The target was the acyl carrier protein of Enhygromyxa salina.

Target sequence: MHAHQAQTDPVALIEELTNMIAHKLDVRIDEADITPTVPLLEGGLLLDSMILFELITLIEQRYEVVFPSDGLNTENFANLTVLAGHVNGLIAAKAGQGGRG

Starting nanobody, numbered sequentially along the chain: QVQLQESGGGLVQAGGSLRLSCAASGNISRVKLYGWYRQAPGKERELVASITSDGSTYYADSVKGRFTISRDNAKNTVYLQMNSLKPEDTAVYYCAASLFYSDREIPYIEIFMDYWGQGTQVTVSS

Computed backbone of the complex, before any changes:
Amino acid sequence: MHAHQAQTDPVALIEELTNMIAHKLDVRIDEADITPTVPLLEGGLLLDSMILFELITLIEQRYEVVFPSDGLNTENFANLTVLAGHVNGLIAAKAGQGGRG
Amino acid sequence: QVQLQESGGGLVQAGGSLRLSCAASGNISRVKLYGWYRQAPGKERELVASITSDGSTYYADSVKGRFTISRDNAKNTVYLQMNSLKPEDTAVYYCAASLFYSDREIPYIEIFMDYWGQGTQVTVSS
Repeated sequence: MHAHQAQTDPVALIEELTNMIAHKLDVRIDEADITPTVPLLEGGLLLDSMILFELITLIEQRYEVVFPSDGLNTENFANLTVLAGHVNGLIAAKAGQGGRG
Repeated sequence: QVQLQESGGGLVQAGGSLRLSCAASGNISRVKLYGWYRQAPGKERELVASITSDGSTYYADSVKGRFTISRDNAKNTVYLQMNSLKPEDTAVYYCAASLFYSDREIPYIEIFMDYWGQGTQVTVSS
């Protein structure tokens, strides 16, 4: 039994990111308000710099990836749909590097 | 809340110098980093220089050796000394401040900037 489908399934990844924001960060945001397209920053959830750092840390730990510095920008963090796509890209790149048995 | 007000922009000939100022007010004791960004017409906003609360500095490659960021804690002001200006330096320059700093990454990471000024225009003519 493998959880690998959660790492490539964008719906499942968005659900995991939603859970991180609603339940693992020190925020007061109802899970129902965390939709795939709600802005994470201005005009939406208004996550501040410290919360963003904690979210990045959780993602890197959960998926064993590292965000490159130039990927930490307002475009990649616009909403969960965009963020999940970027995270999936990082997961895929790691798998391509690491699989040499 | 933190308020940032830039000043010192203007028109200058290529090879000239300008000094930008960013006056910070409000709850500034918790600011961990100040940065200067610029945005030329039709371009994305880019980090120019930053300075942390412990005095560490960063410069974009395009400005290294020409620009110097500094701060005066008594005046709560951050400066950008711009020397040997080129027409390519023409942009609106913005001051930004962050309540967060991580040494993993360069303070150029725009999503961590919690406060922004309104900008000051710098125009370098040939």

All structures and binding changes here are computed predictions, and none was measured.

## Mutant 1: I109F and D114H

With I109F and D114H in the nanobody's CDR3 loop, predicted binding was weaker than for the starting design, the initial reference. The replacements added aromatic bulk and removed a negative charge, but neither design could be placed reliably on the target, so contacts could not explain the drop.

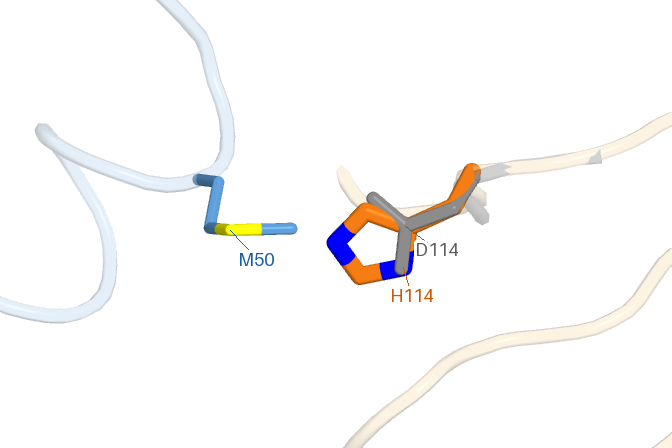
D114H near target M50, with the old binder overlaid on the new pose; old side chains are gray, new ones orange and target residues blue. Each close-up shows one of several predicted models, with close polar atoms joined by dashes; a bond that most other predictions lack is treated as absent in the text.

## Mutant 2: S98A and F112N

Combining S98A and F112N in CDR3 was predicted to destabilize the complex. One removed a hydroxyl and the other traded an aromatic ring for a small amide. The binding geometry stayed uncertain, and neither could be blamed individually.

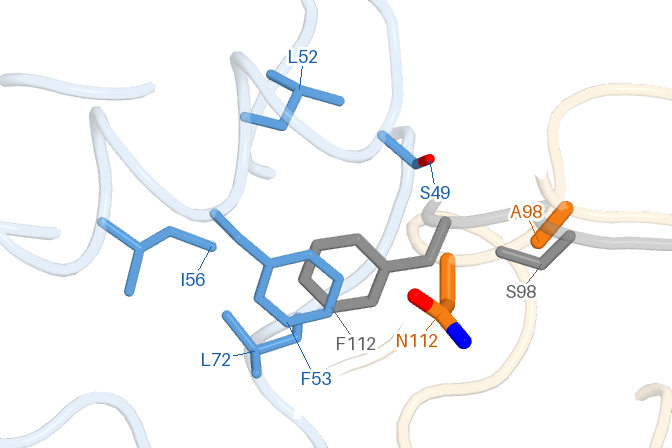
F112N and S98A with target S49, L52, F53, I56 and L72.

## Mutant 3: E105S

E105S, also in CDR3, left computed binding about level. The serine made no consistent contact with the target, and the glutamate's charge seemed dispensable at this stage.

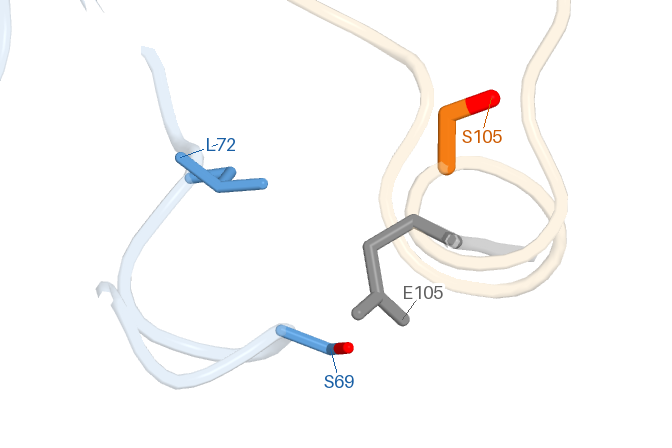
E105S with target S69 and L72.

## Mutant 4: F112T

The CDR3 replacement F112T was predicted to bind worse. There was still no trustworthy pose, but this was another loss on making position 112 small and polar, now in isolation, which suggested that the large hydrophobic ring was useful.

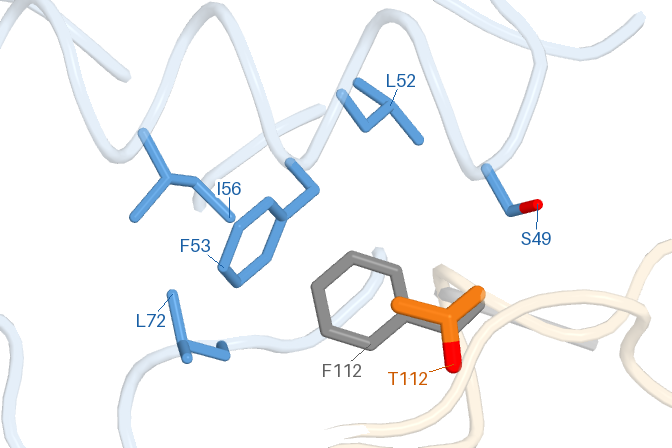
F112T with target S49, L52, F53, I56 and L72.

## Mutant 5: I109D

For I109D, predicted binding was essentially unchanged. Putting a charge in place of a hydrophobic CDR3 side chain is drastic, but with both complexes poorly defined, the tie said little about what this position needed.

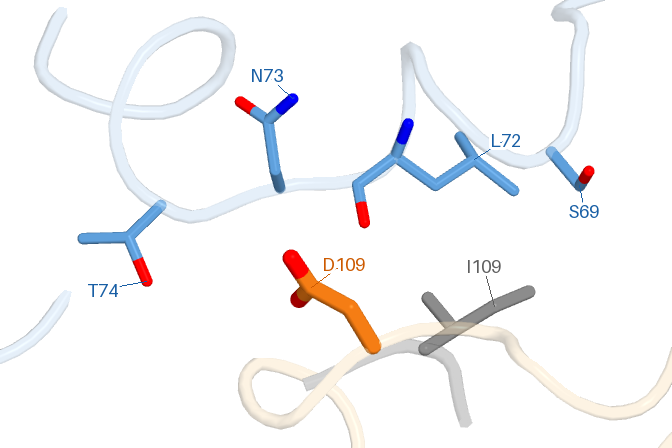
I109D with target S69, L72, N73 and T74.

## Mutant 6: S98Y and S102R

Computed binding went down with S98Y and S102R. Both put large side chains in place of CDR3 serines, though without a dependable pose no particular clash could be identified. The starting design remained the reference.

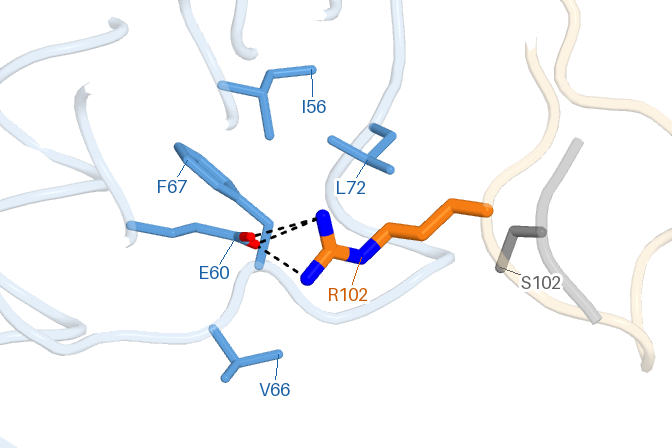
S102R with target I56, E60, V66, F67 and L72, the old binder overlaid on the new pose.

## Mutant 7: L99I

L99I was predicted to stabilize the complex and became the reference. The model now settled on a pose, in which I99 of CDR3 rested against D48, a target loop residue just before a helix. Isoleucine branches closer to the backbone than leucine, so it may have steadied CDR3 in a shape that fitted the target.

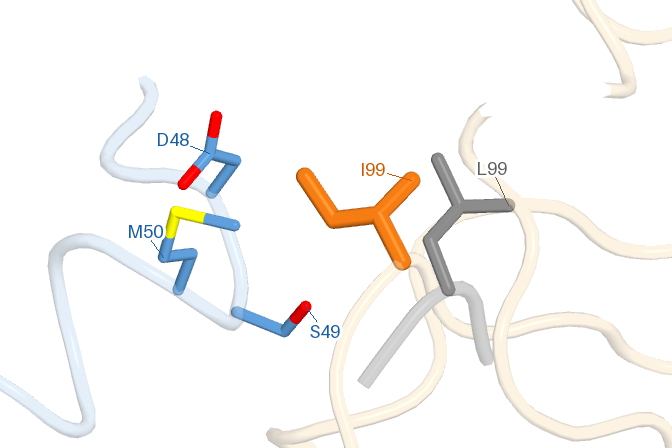
L99I with target D48, S49 and M50.

## Mutant 8: S102E and R104K

S102E with R104K made little difference to predicted binding, and the pair was not kept. Binder position 102 lay against target F53 as either serine or glutamate. Binder R104 had formed a salt bridge to target E60 and a hydrogen bond to the backbone of target F67, whereas lysine held no lasting contact. Those interactions were apparently expendable here, unless the glutamate compensated.

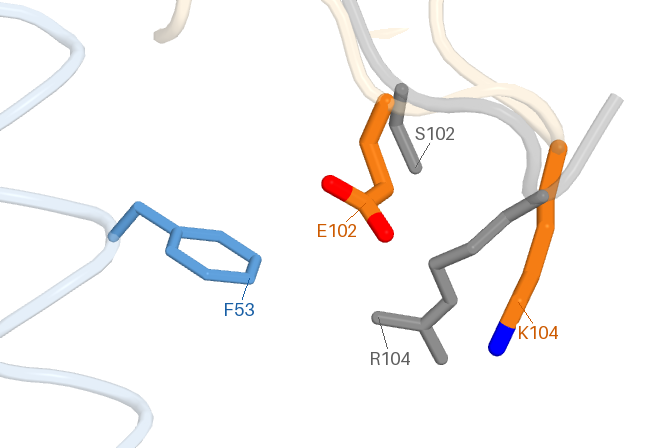
R104K and S102E with target F53, the old binder overlaid on the new pose.

## Mutant 9: D114P

Predicted binding was much weaker with D114P. The binder's aspartate had sat against target S49, hydrogen bonding to both its side chain and its backbone. With proline, the pose became uncertain again. Proline cannot make those bonds with its side chain and also restricts the backbone, so it probably removed an anchor at the start of the target helix.

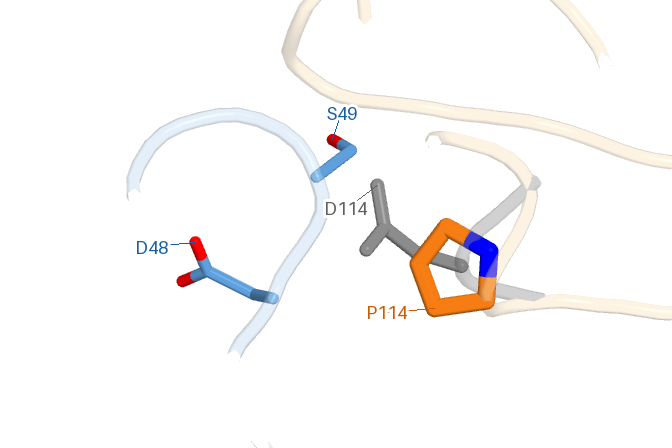
D114P with target D48 and S49, the mutant overlaid on the earlier pose.

## Mutant 10: F100L

The F100L mutant was predicted to bind better and was carried forward. Binder F100 had leaned on target S49, M50 and F53. Leucine kept the M50 and F53 contacts and made a backbone hydrogen bond to S49. Elsewhere, binder I106 reached target F53, while binder S98 lost its hydrogen bond to S49. A smaller, still hydrophobic side chain may have let the loop fit the helix more snugly.

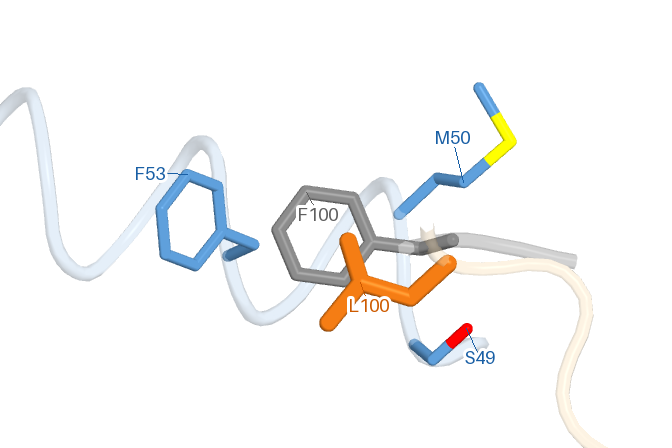
F100L with target S49, M50 and F53.

## Mutant 11: I28T and P107V

With I28T in CDR1 and P107V in CDR3, computed binding went up, and both joined the reference. Neither position engaged the target consistently before or after, but binder I106 gained a contact with target L72. Removing the neighboring proline might have freed I106 to move, although the two replacements were not tested separately.

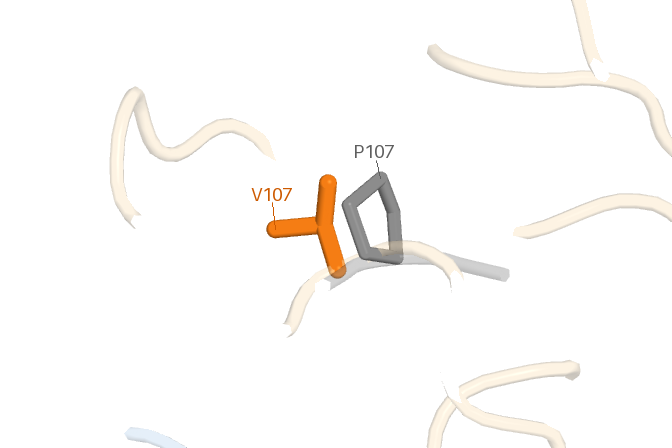
P107V, with no target residue close enough to be drawn.

## Mutant 12: I99M and I109H

I99M and I109H together were predicted to destabilize the complex severely. Binder I99 had been in contact with target M50, whereas methionine only grazed target S49. At binder position 109, histidine kept isoleucine's contact with target L72 but lost the one with S69.

Binder V107 picked up target F53, but binder I111 lost target L41, and binder D114 no longer sat snugly against S49. The fit seemed to loosen at several points, and either replacement could have been responsible.

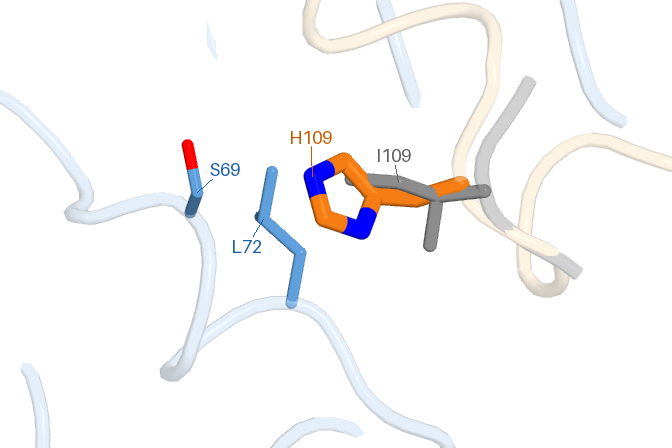
I109H with target S69 and L72.

## Mutant 13: S102L

Computed binding fell sharply with S102L. Leucine touched target F53 just as serine had, while binder R104 lost its salt bridge to target E60. That loss was an incomplete explanation, since mutant 8 had tolerated it. Size alone was also unconvincing, as that mutant carried glutamate here. A branched hydrophobic residue may have disturbed this part of CDR3.

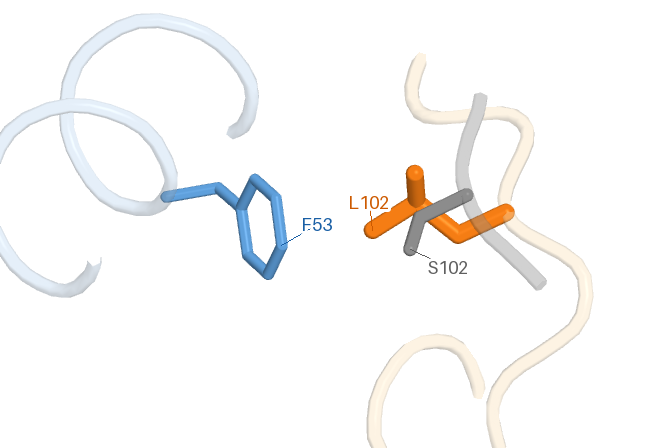
S102L with target F53.

## Mutant 14: R104M and D114G

The R104M and D114G mutant was predicted to bind far worse, and it adopted a different pose. Binder R104 had lain along target F53 and paired with E60, while methionine merely brushed target E42. Glycine at 114 lost the hydrogen bonds to target S49 and only skimmed D48, S49 and M50.

Removing D114 also removed a negative charge close to target D48, but any relief was evidently outweighed. The result fitted the anchoring role suggested by D114P, though R104M may have contributed.

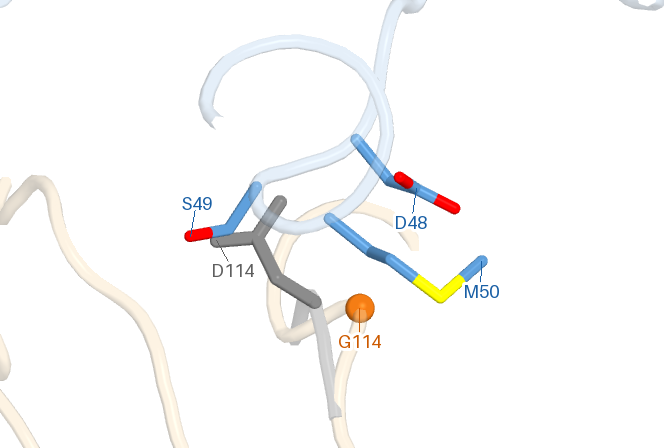
D114G with target D48, S49 and M50, the old binder overlaid on the new pose.

## Mutant 15: F112E

F112E made predicted binding much weaker. The binder's phenylalanine had nestled against S49, L52, F53 and I56 on a largely hydrophobic face of the target helix, and with glutamate no reliable pose remained. Burying a charge there would be costly. Together with the asparagine and threonine results, this pointed to a need for a large nonpolar side chain.

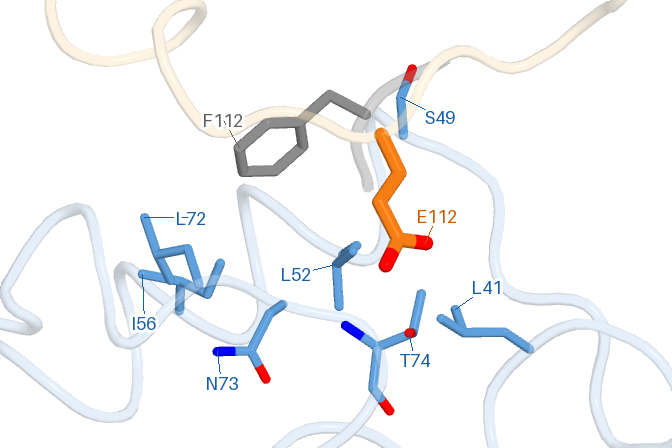
F112E with target L41, S49, L52, I56, L72, N73 and T74, the mutant overlaid on the earlier pose.

## Mutant 16: Y58R and M113F

Predicted binding was stronger with Y58R in CDR2 and M113F in CDR3, and both were kept. Neither the old nor the new side chains made persistent target contacts, but binder I99 regained its contact with target D48. The benefit was presumably indirect, perhaps through loop shape, and could not be assigned to either replacement.

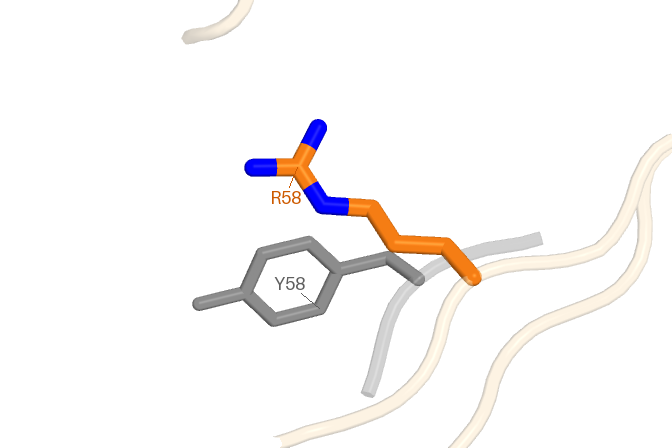
Y58R, with no target residue close enough to be drawn.

## The best design and what the target favors

Mutant 16 was the best overall, carrying I28T, Y58R, L99I, F100L, P107V and M113F. It was predicted to bind far better than the starting nanobody, with a confidently modelled interface.

Final sequence: QVQLQESGGGLVQAGGSLRLSCAASGNTSRVKLYGWYRQAPGKERELVASITSDGSTRYADSVKGRFTISRDNAKNTVYLQMNSLKPEDTAVYYCAASILYSDREIVYIEIFFDYWGQGTQVTVSS

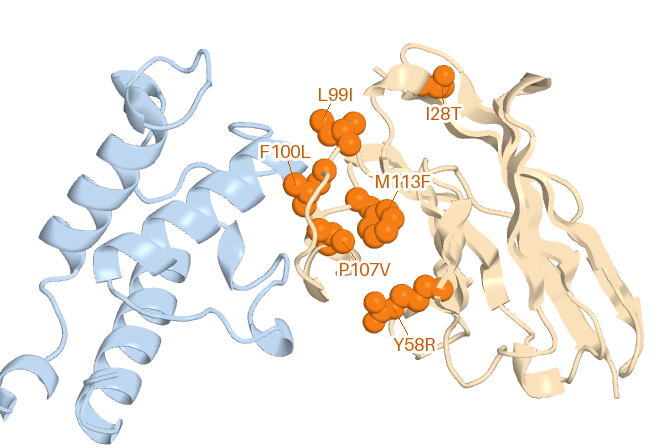
The final complex, with the target pale blue, the binder pale orange and side chains that differ from the start as orange spheres.

The predictions favored a mostly hydrophobic CDR3 spread over the target's S49–E60 helix and the neighboring loops. Binder F112 covered target S49, L52, F53 and I56, and a large nonpolar residue looked necessary there. Branched aliphatic residues surrounded it: I99 met target D48 and M50, and L100 met S49, M50 and F53, each an improvement on the original. Binder I106 met target F53 and L72, I109 met S69 and L72, and I111 met L41, L52, L72, N73, T74 and F77. Positions 106 and 111 were never varied, and the evidence at 109 was inconclusive.

Among polar residues, the predictions most clearly favored aspartate at binder position 114, hydrogen bonded to target S49. Serine suited position 102 beside target F53, and R104 paired with target E60, although a mutant with glutamate and lysine at those positions did about as well. They argued against polar or charged residues at 112, proline at 114 and leucine at 102, and against the combinations I99M with I109H and R104M with D114G.